Editing a minibinder against an Acinetobacter PH domain-containing protein

The binder covers one face of a helix on its target, a PH domain-containing protein from Acinetobacter, along with the neighboring strands and loops. All structures and outcomes here are computed predictions, not experimental measurements.

Target sequence: MALNLSKIKAEASEDKKLEEITAENHKKITDGVAKHRKDLKEWFISLFPGENIESDYVETSVLFDGDWKVTLALQLMTKAPEGNLVQVNTKANFMFKKTKNERIIASAAFIDETDYLNLEPESKDYKYSYTVQDQTKYFTFAELEQFVQYVIDK

Starting binder sequence: MSKFEKQLKKFKKEAKKEGYTPVDVVVFKFFLDIIEAIKEKDPGDSEIYHVFYKTPDGEYHAEFLSTEEKQEKEVEEVKEDGNEVLAAFVV

Co-folded model of the target and the binder:
Amino acid sequence: MALNLSKIKAEASEDKKLEEITAENHKKITDGVAKHRKDLKEWFISLFPGENIESDYVETSVLFDGDWKVTLALQLMTKAPEGNLVQVNTKANFMFKKTKNERIIASAAFIDETDYLNLEPESKDYKYSYTVQDQTKYFTFAELEQFVQYVIDK
Amino acid sequence: MSKFEKQLKKFKKEAKKEGYTPVDVVVFKFFLDIIEAIKEKDPGDSEIYHVFYKTPDGEYHAEFLSTEEKQEKEVEEVKEDGNEVLAAFVV
């Protein structure tokens, strides 16, 4: 009587599929987050033509007289996988801030809600959430300029 | 071997020594891959200082600092806030 190996072979096949999906998702997320951060930086700079800009991978600041600055600050954050999850969730969270002598005068912080797994490679269909008075509101990349103006006007 | 491959190898050795979890290593690799992708899409010569840490509730963070002095200060502030610093490095 021959051994029935169908279950263990099915289990091995499922493990291989999970590894392949994990690698694809990993690349989509890493490439997507990197592109998103670059798109945010380029867009932010475009709002301040002719102004003095200092930029690195973390912050892009517009410098004004009197040590006034308007800054896009980028962050990386992720959560540990739970249970048998094989992928890491990463967010391109960021904030706009206005400072005087390195003191924060006003700020607005956003949580990245973008679905990188379904985002077309060249798309700028980024999504965000912002929580005010225990209510969460959702915004798109195209709607961000108003928050830069809000921070500047404070 | 790239700077990122060297950092991962160094972190794996430190993880064995310090008893870090397999998840810590997976997330560290993920952050290195993201940093590499960021530098590829927005090239520059500047080295950036990083602090990789974990909060008590399991969130991982990678802070980017412009100087070694700021990196050292960030490490102390992160520890004072009750977090576990897993690595401080430069790429």
């Amino acid at each position: 009587m021959a051994l029935n190996l169908s279950k263990i072979k099915a289990e091995a096949s499922e493990d291989k599929k999970l590894e392949e999906i994990t690698a694809e998702n990993h690349k989509k997320i890493t490439d997507g987050v990197a592109k998103h951060r670059k798109d945010l930086k380029e867009w932010f700079i475009s709002l301040f033509p002719g102004e003095n800009i200092e930029s690195d991978y973390v912050e892009t600041s517009v410098l004004f007289d009197g040590d006034w600055k308007v800054t896009l600050a980028l962050q990386l954050m992720t959560k540990a996988p739970e249970g048998n999850l094989v992928q890491v969730n990463t967010k391109a969270n960021f904030m706009f801030k206005k400072t005087k002598n390195e003191r924060i005068i006003a700020s607005a912080a956003f949580i990245d809600e973008t679905d990188y797994l379904n985002l077309e490679p060249e798309s700028k269909d980024y999504k965000y959430s912002y929580t005010v008075q225990d209510q969460t509101k959702y915004f798109t990349f195209a709607e961000l300029e108003q928050f830069v103006q809000y921070v500047i006007d404070k | 071997m790239s700077k990122f491959e060297k950092q991962l190898k160094k972190f794996k050795k430190e993880a064995k020594k310090e008893g870090y979890t397999p998840v810590d290593v997976v997330v560290f690799k993920f952050f290195l891959d993201i940093i590499e992708a960021i530098k590829e899409k927005d090239p520059g010569d500047s080295e950036i200082y990083h602090v990789f840490y974990k909060t008590p509730d399991g969130e991982y963070h990678a802070e980017f600092l412009s100087t070694e002095e700021k990196q050292e200060k960030e490490v102390e502030e992160v520890k004072e806030d009750g977090n576990e610093v897993l690595a401080a490095f430069v790429v």

The binder's second helix lies against the target helix running from His26 to Lys41, and its second strand pairs with the target backbone at Thr78 and Ala80. Each design is made from the template, the best sequence so far, which is initially the starting binder.

Design 1 combines Asp42Arg and Ala62Gly. Binder Asp42, in a loop, forms a salt bridge with target Lys41, while strand residue Ala62 grazes target Leu76. The pair is predicted to destabilize the complex severely, and no reliable bound arrangement emerges. Arginine may repel the lysine and glycine may loosen the strand, but their effects cannot be separated.

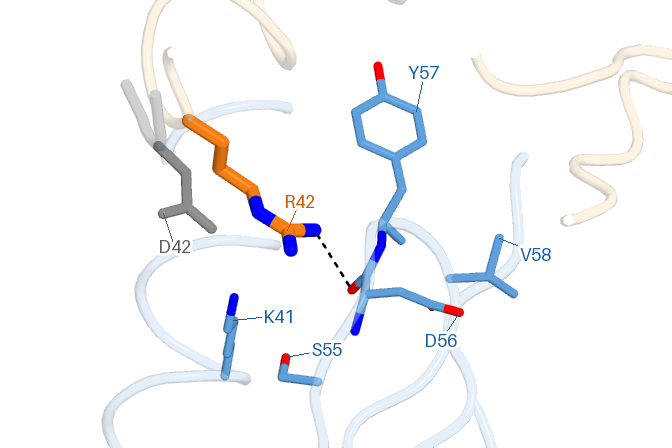
Asp42Arg near target Lys41 and Tyr57, with the old side chain in gray, the new one in orange and target residues in blue. Here and below, any dashes link polar atoms that lie close in one sampled model; the text goes by what most predictions agree on, which may be fewer bonds.

Design 2 makes Gly58Ile in the binder strand, where glycine shares a backbone hydrogen bond with target Ala80. The edit has essentially no effect on predicted binding. Isoleucine only brushes target Lys79 and Ala80, and the hydrogen bond is gone, suggesting that this end of the pairing is dispensable.

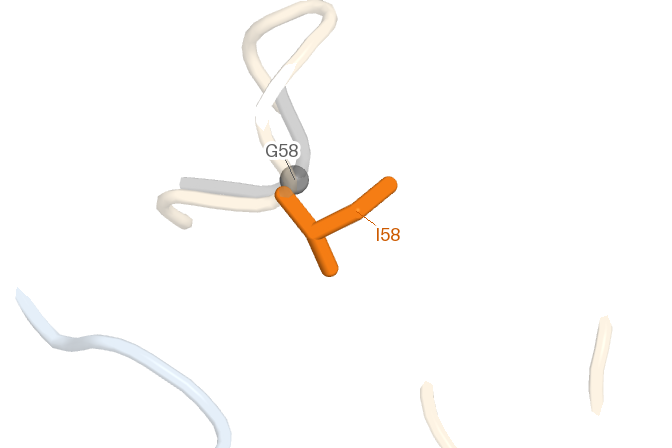
Gly58Ile, with no target residue near enough to be drawn.

Design 3 pairs Glu59Tyr with His61Lys, at strand positions resting on target Lys79 and Met77, respectively. Computed affinity is about unchanged. Both contacts persist, and the tyrosine also reaches Met77. Binder Val23 gains target Leu85 while binder Tyr60 loses its packing on Ala80, so the small shifts may cancel.

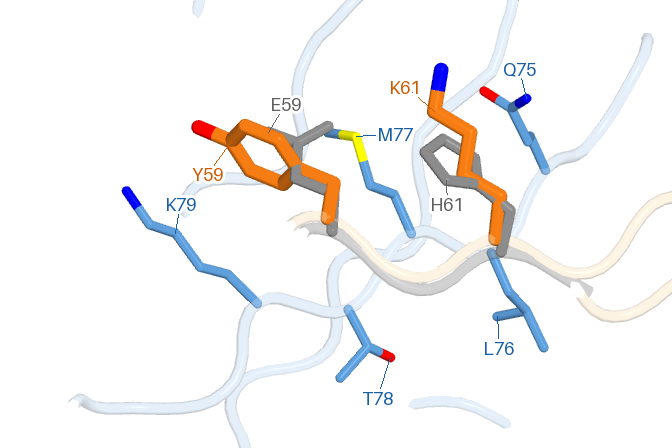
Glu59Tyr and His61Lys beside target Met77, Thr78 and Lys79.

Design 4 introduces Lys39Leu in the binder helix, where lysine lies against target Tyr57. In modelled binding, the variant underperforms the template. Leucine still meets Tyr57, and binder His50 adds packing and a hydrogen bond to it, so the contacts do not explain the decline. Lysine's charge or flexibility may matter.

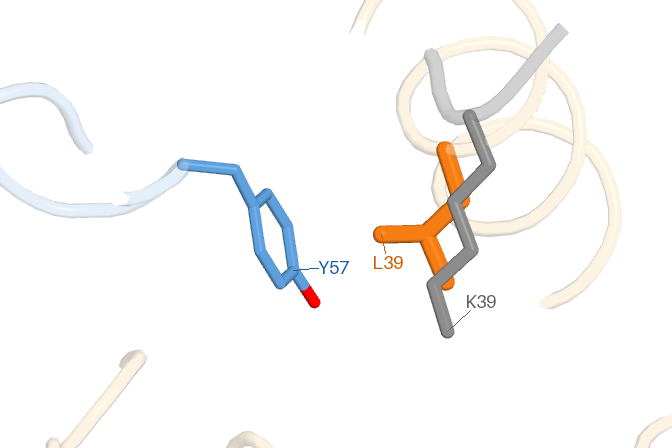
Lys39Leu beside target Tyr57.

Design 5 carries two helix edits, Val23Glu and Ile38Arg. Binder Val23 touches target Pro81, and Ile38 sits among target Ala34, Arg37 and Tyr57. In the prediction, this looks like a far worse binder than the template, with no dependable placement on the target. A long cation beside target Arg37 is a plausible cause, though the glutamate may also contribute.

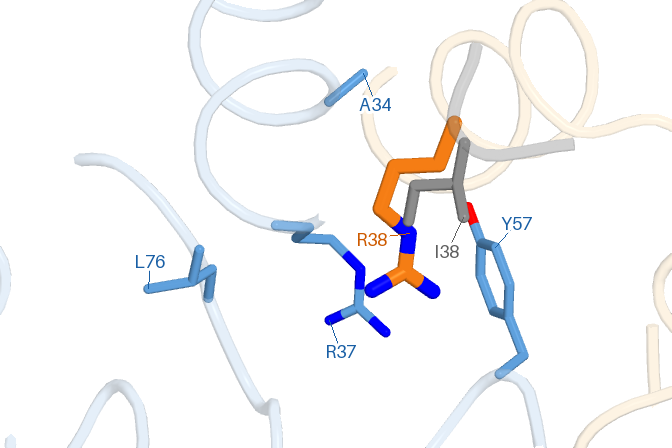
Ile38Arg among target Ala34, Arg37, Tyr57 and Leu76.

Design 6 makes Phe64Asp in the strand, where the ring covers target Tyr57, Val58 and Leu76. Versus the template, the variant is predicted to be the weaker binder. Aspartate forms a salt bridge with target Arg37 but leaves Leu76, and binder Lys41 loses a backbone hydrogen bond to target Lys38. The new charge pair apparently cannot repay the lost nonpolar cover.

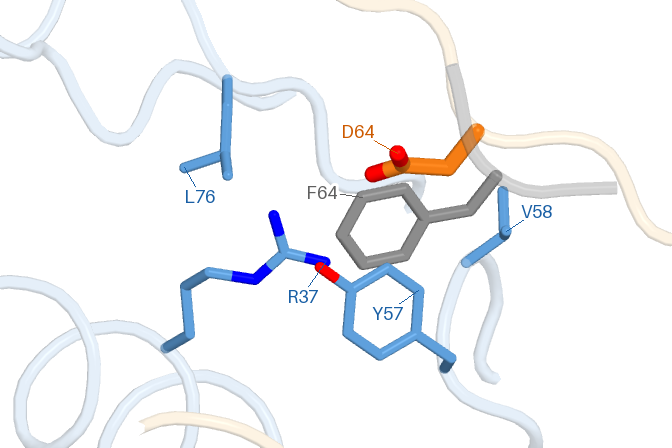
Phe64Asp with target Arg37, Tyr57, Val58 and Leu76.

Design 7 introduces Ala37Leu, at a binder helix position in light contact with target Thr30, Asp31 and Ala34. The computed outcome is a greatly destabilized complex. The binder finds no convincing placement, probably because the helices run too close here to admit leucine.

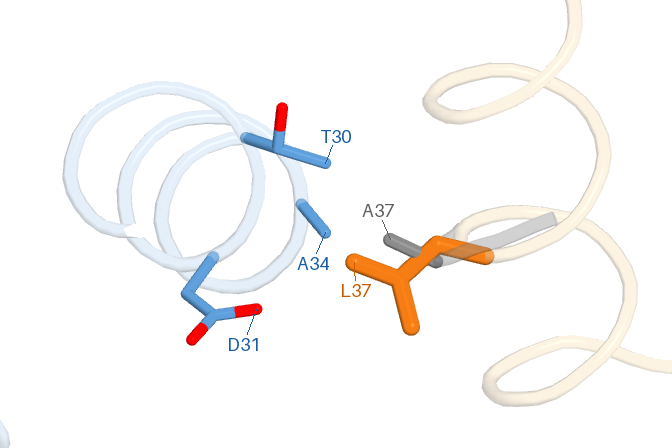
Ala37Leu facing target Thr30, Asp31 and Ala34.

Design 8 makes Phe30Met in the helix, where the ring nestles among target His26, Ile29, Thr30, Val88 and Thr90. The edit has no appreciable effect on modelled binding. Methionine keeps all these partners except Thr90, so a flexible nonpolar chain seems able to stand in for the ring.

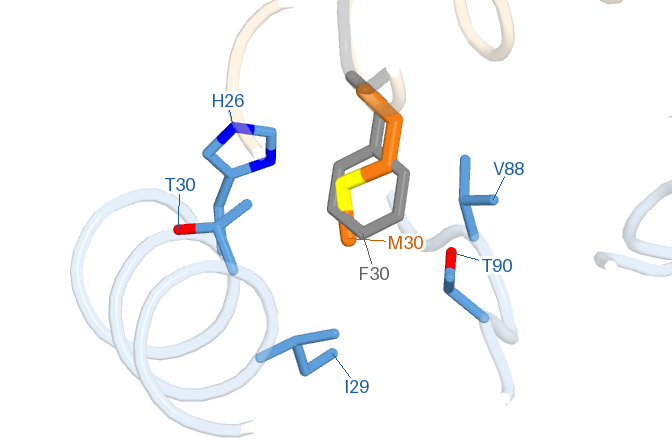
Phe30Met among target His26, Ile29, Thr30, Val88 and Thr90.

Design 9 makes Asp42Phe, replacing the loop residue that pairs with target Lys41. Predicted affinity is reduced. Phenylalanine lies against target Lys38, Lys41 and Tyr57, but the salt bridge disappears, as does the backbone hydrogen bond from binder Lys41 to target Lys38. Negative charge seems more useful here than bulk, consistent with design 1.

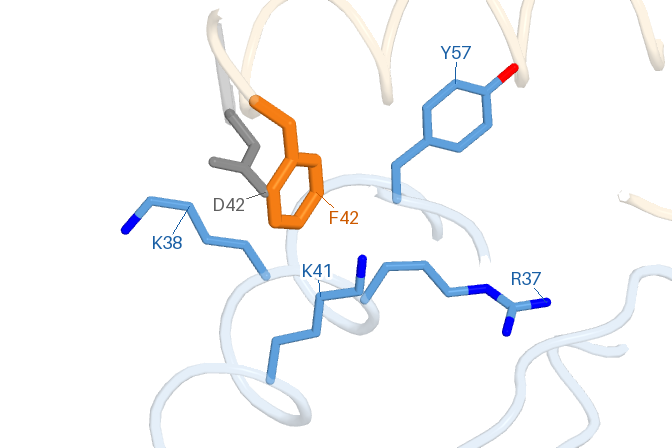
Asp42Phe near target Lys38, Lys41 and Tyr57.

Design 10 places Phe30His in the site between target His26 and Val88, where phenylalanine also touches Ile29, Thr30 and Thr90. The variant's computed binding parallels the template's. Histidine stays against His26 and Val88 and hydrogen-bonds to His26 and Thr90, which may offset its reduced packing.

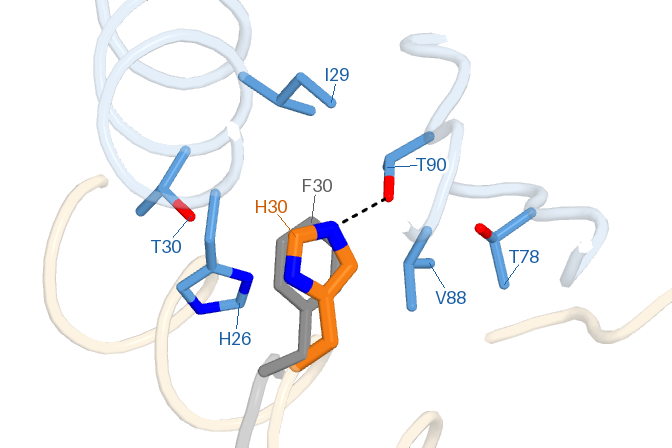
Phe30His with target His26, Val88 and Thr90.

Design 11 makes Ala37Pro, at the helix alanine that skims target Thr30, Asp31 and Ala34. As modelled, it looks like a much worse binder than the template, and its position on the target is unresolved. Proline likely distorts the helix. Together with leucine, this suggests a need for both small size and helical preference.

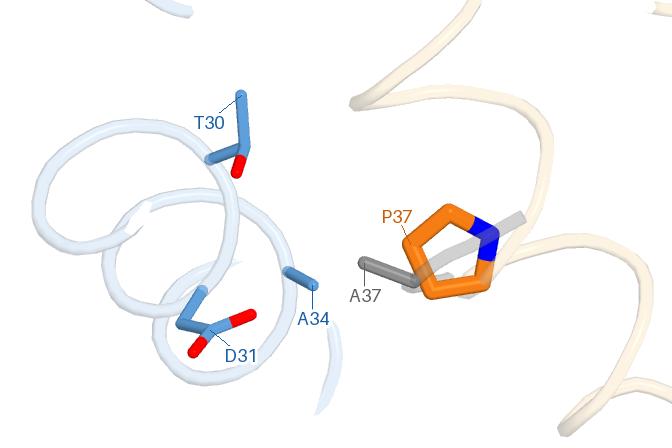
Ala37Pro opposite target Thr30, Asp31 and Ala34.

Design 12 introduces Leu65Asn in the strand, where leucine makes only glancing contact with target Val58. Versus the template, the variant is expected to be the stronger binder. Asparagine touches Val58 just as lightly, so the contacts offer no explanation, although a polar group may suit this peripheral position. Leu65Asn is carried forward into the template.

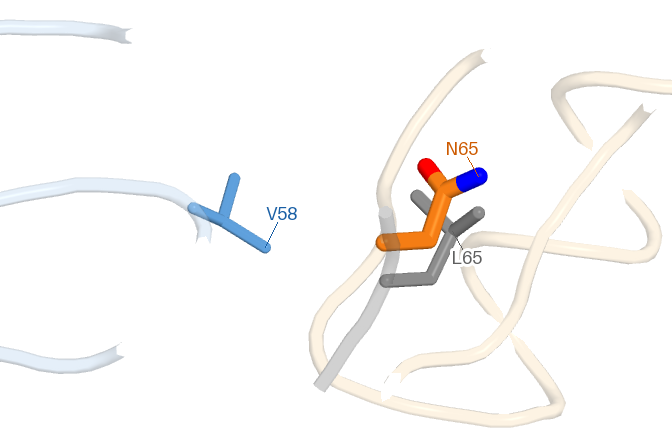
Leu65Asn beside target Val58.

Design 13 makes Asn65Trp, replacing that asparagine at the edge of target Val58. The edit is predicted to destabilize the complex. Tryptophan finds no lasting partner, and despite some new contacts elsewhere, binder Asp42 lets go of target Tyr57 and binder Phe31 of target Met77. A bulky nonpolar group may be a liability here because it has little to bury against.

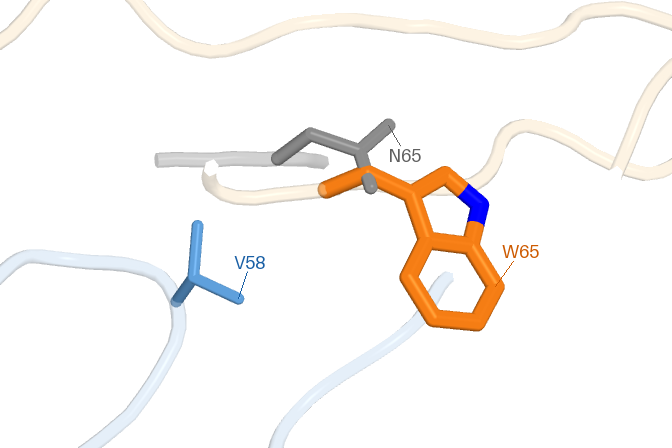
Asn65Trp beside target Val58.

Design 14 combines Lys39Asp in the helix with Ser46Leu in the following loop. The lysine leans on target Tyr57, which the serine just reaches. Together, the edits sharply impair predicted binding. Aspartate holds no steady contact, leucine grazes target Asp56, and binder Asp42 loses Tyr57, although binder Phe64 gains it. A looser grip on the tyrosine may be responsible, through either edit or both.

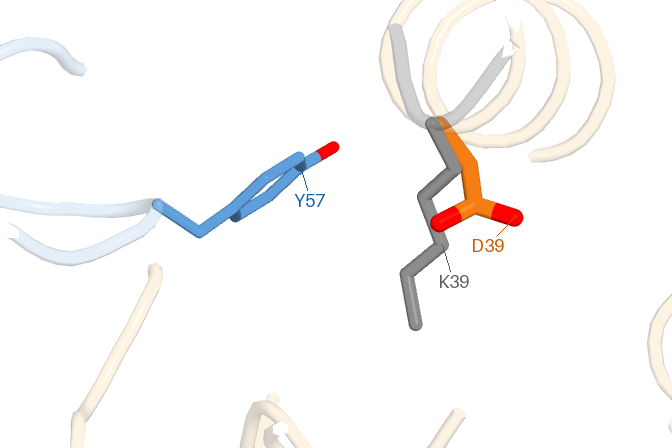
Lys39Asp near target Tyr57.

Design 15 pairs Phe30Gln with Lys39Tyr, changing the helix residues that fill the site at target His26 and Val88 and flank target Tyr57, respectively. Modelled affinity is reduced. Glutamine hydrogen-bonds to target His26, Thr90 and the Val88 backbone but gives up Ile29 and Thr30. The new tyrosine keeps Tyr57, and binder Lys41 loses target Asp31. Earlier designs cast suspicion on removing Lys39, but neither edit is isolated.

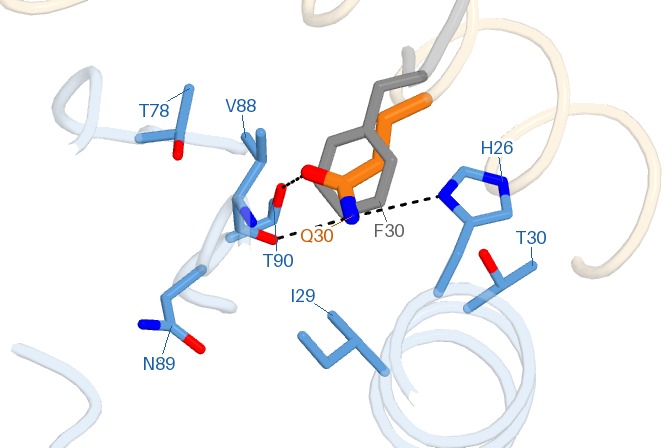
Phe30Gln among target His26, Val88 and Thr90.

Design 16 combines Ile34Thr in the helix with Phe64Leu in the strand. In the template, Ile34 contacts target Thr30, Leu76 and Thr90, and Phe64 contacts target Arg37, Val58 and Leu76. In predicted binding, the variant outperforms the template. Threonine sits against target Val33 and Leu76, and leucine retains Val58 and Leu76. Binder Ala37 settles onto target Thr30, while binder Asp33 loses target His26. Smaller side chains may allow closer seating with Leu76 still covered, though neither edit can be credited alone. Both join the template.

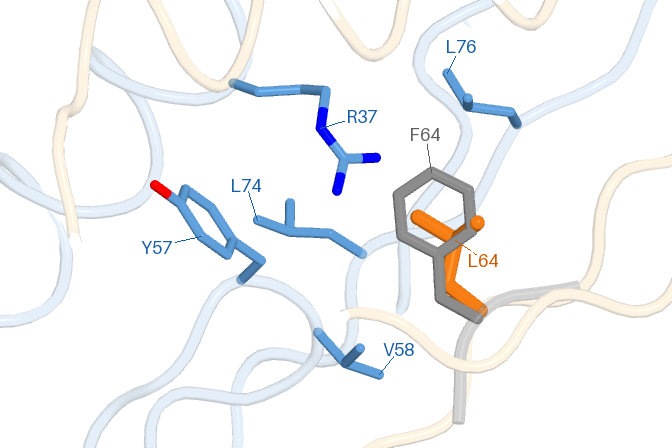
Phe64Leu with target Arg37, Val58 and Leu76.

Design 17 carries Gly44Glu and His61Phe. Binder Gly44, in the loop, makes a backbone hydrogen bond to target Tyr57, and strand residue His61 rests on target Met77. The variant looks like a far worse binder than the template in the prediction. Glutamate touches Tyr57 without that bond, and phenylalanine spans target Gln75 and Met77. Despite gains elsewhere, binder Asp42 loses its packing on Tyr57 and binder Ser66 its hydrogen bond to target Asp56. The loop may need glycine's backbone freedom, but the strand edit could share the blame.

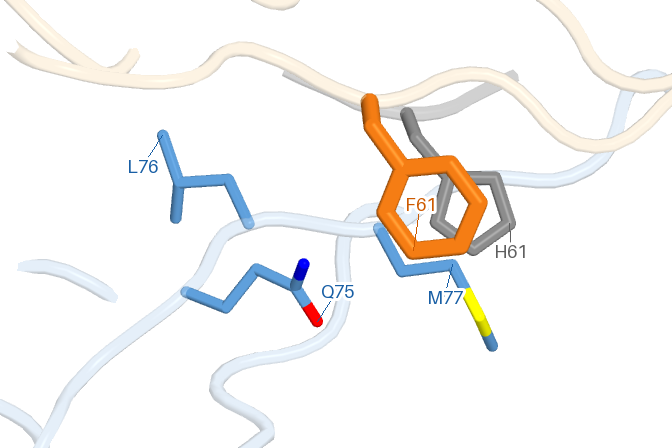
His61Phe beside target Gln75, Leu76 and Met77.

The best overall is design 16, which carries Ile34Thr, Phe64Leu and Leu65Asn and is predicted to bind far better than the starting binder.

Final binder sequence: MSKFEKQLKKFKKEAKKEGYTPVDVVVFKFFLDTIEAIKEKDPGDSEIYHVFYKTPDGEYHAELNSTEEKQEKEVEEVKEDGNEVLAAFVV

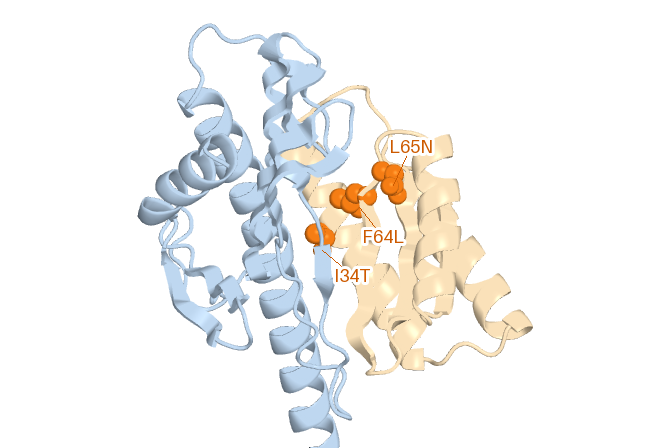
The whole final complex, with the target in pale blue, the binder in pale orange and side chains that differ from the start as orange spheres.

Against this target, the predictions favor a closely fitted, largely nonpolar center. Binder Phe31, Thr34 and Leu64 cover target Leu76, with the threonine and leucine supported only as a pair. Binder Ala37 and Ile38 meet the target helix, and binder Tyr60 pairs with the backbone of target Thr78. Binder position 30 accepts phenylalanine, methionine or histidine, while peripheral position 65 does better with asparagine than with leucine or tryptophan.

Around target Tyr57, the predictions favor keeping binder Lys39, probably Gly44, and an Asp42 that can pair with target Lys41. They disfavor bulk or proline at binder position 37, aspartate at 64 and, less certainly, arginine at 38 or 42. Extra contacts alone are a poor guide, since several designs gain them while losing predicted affinity.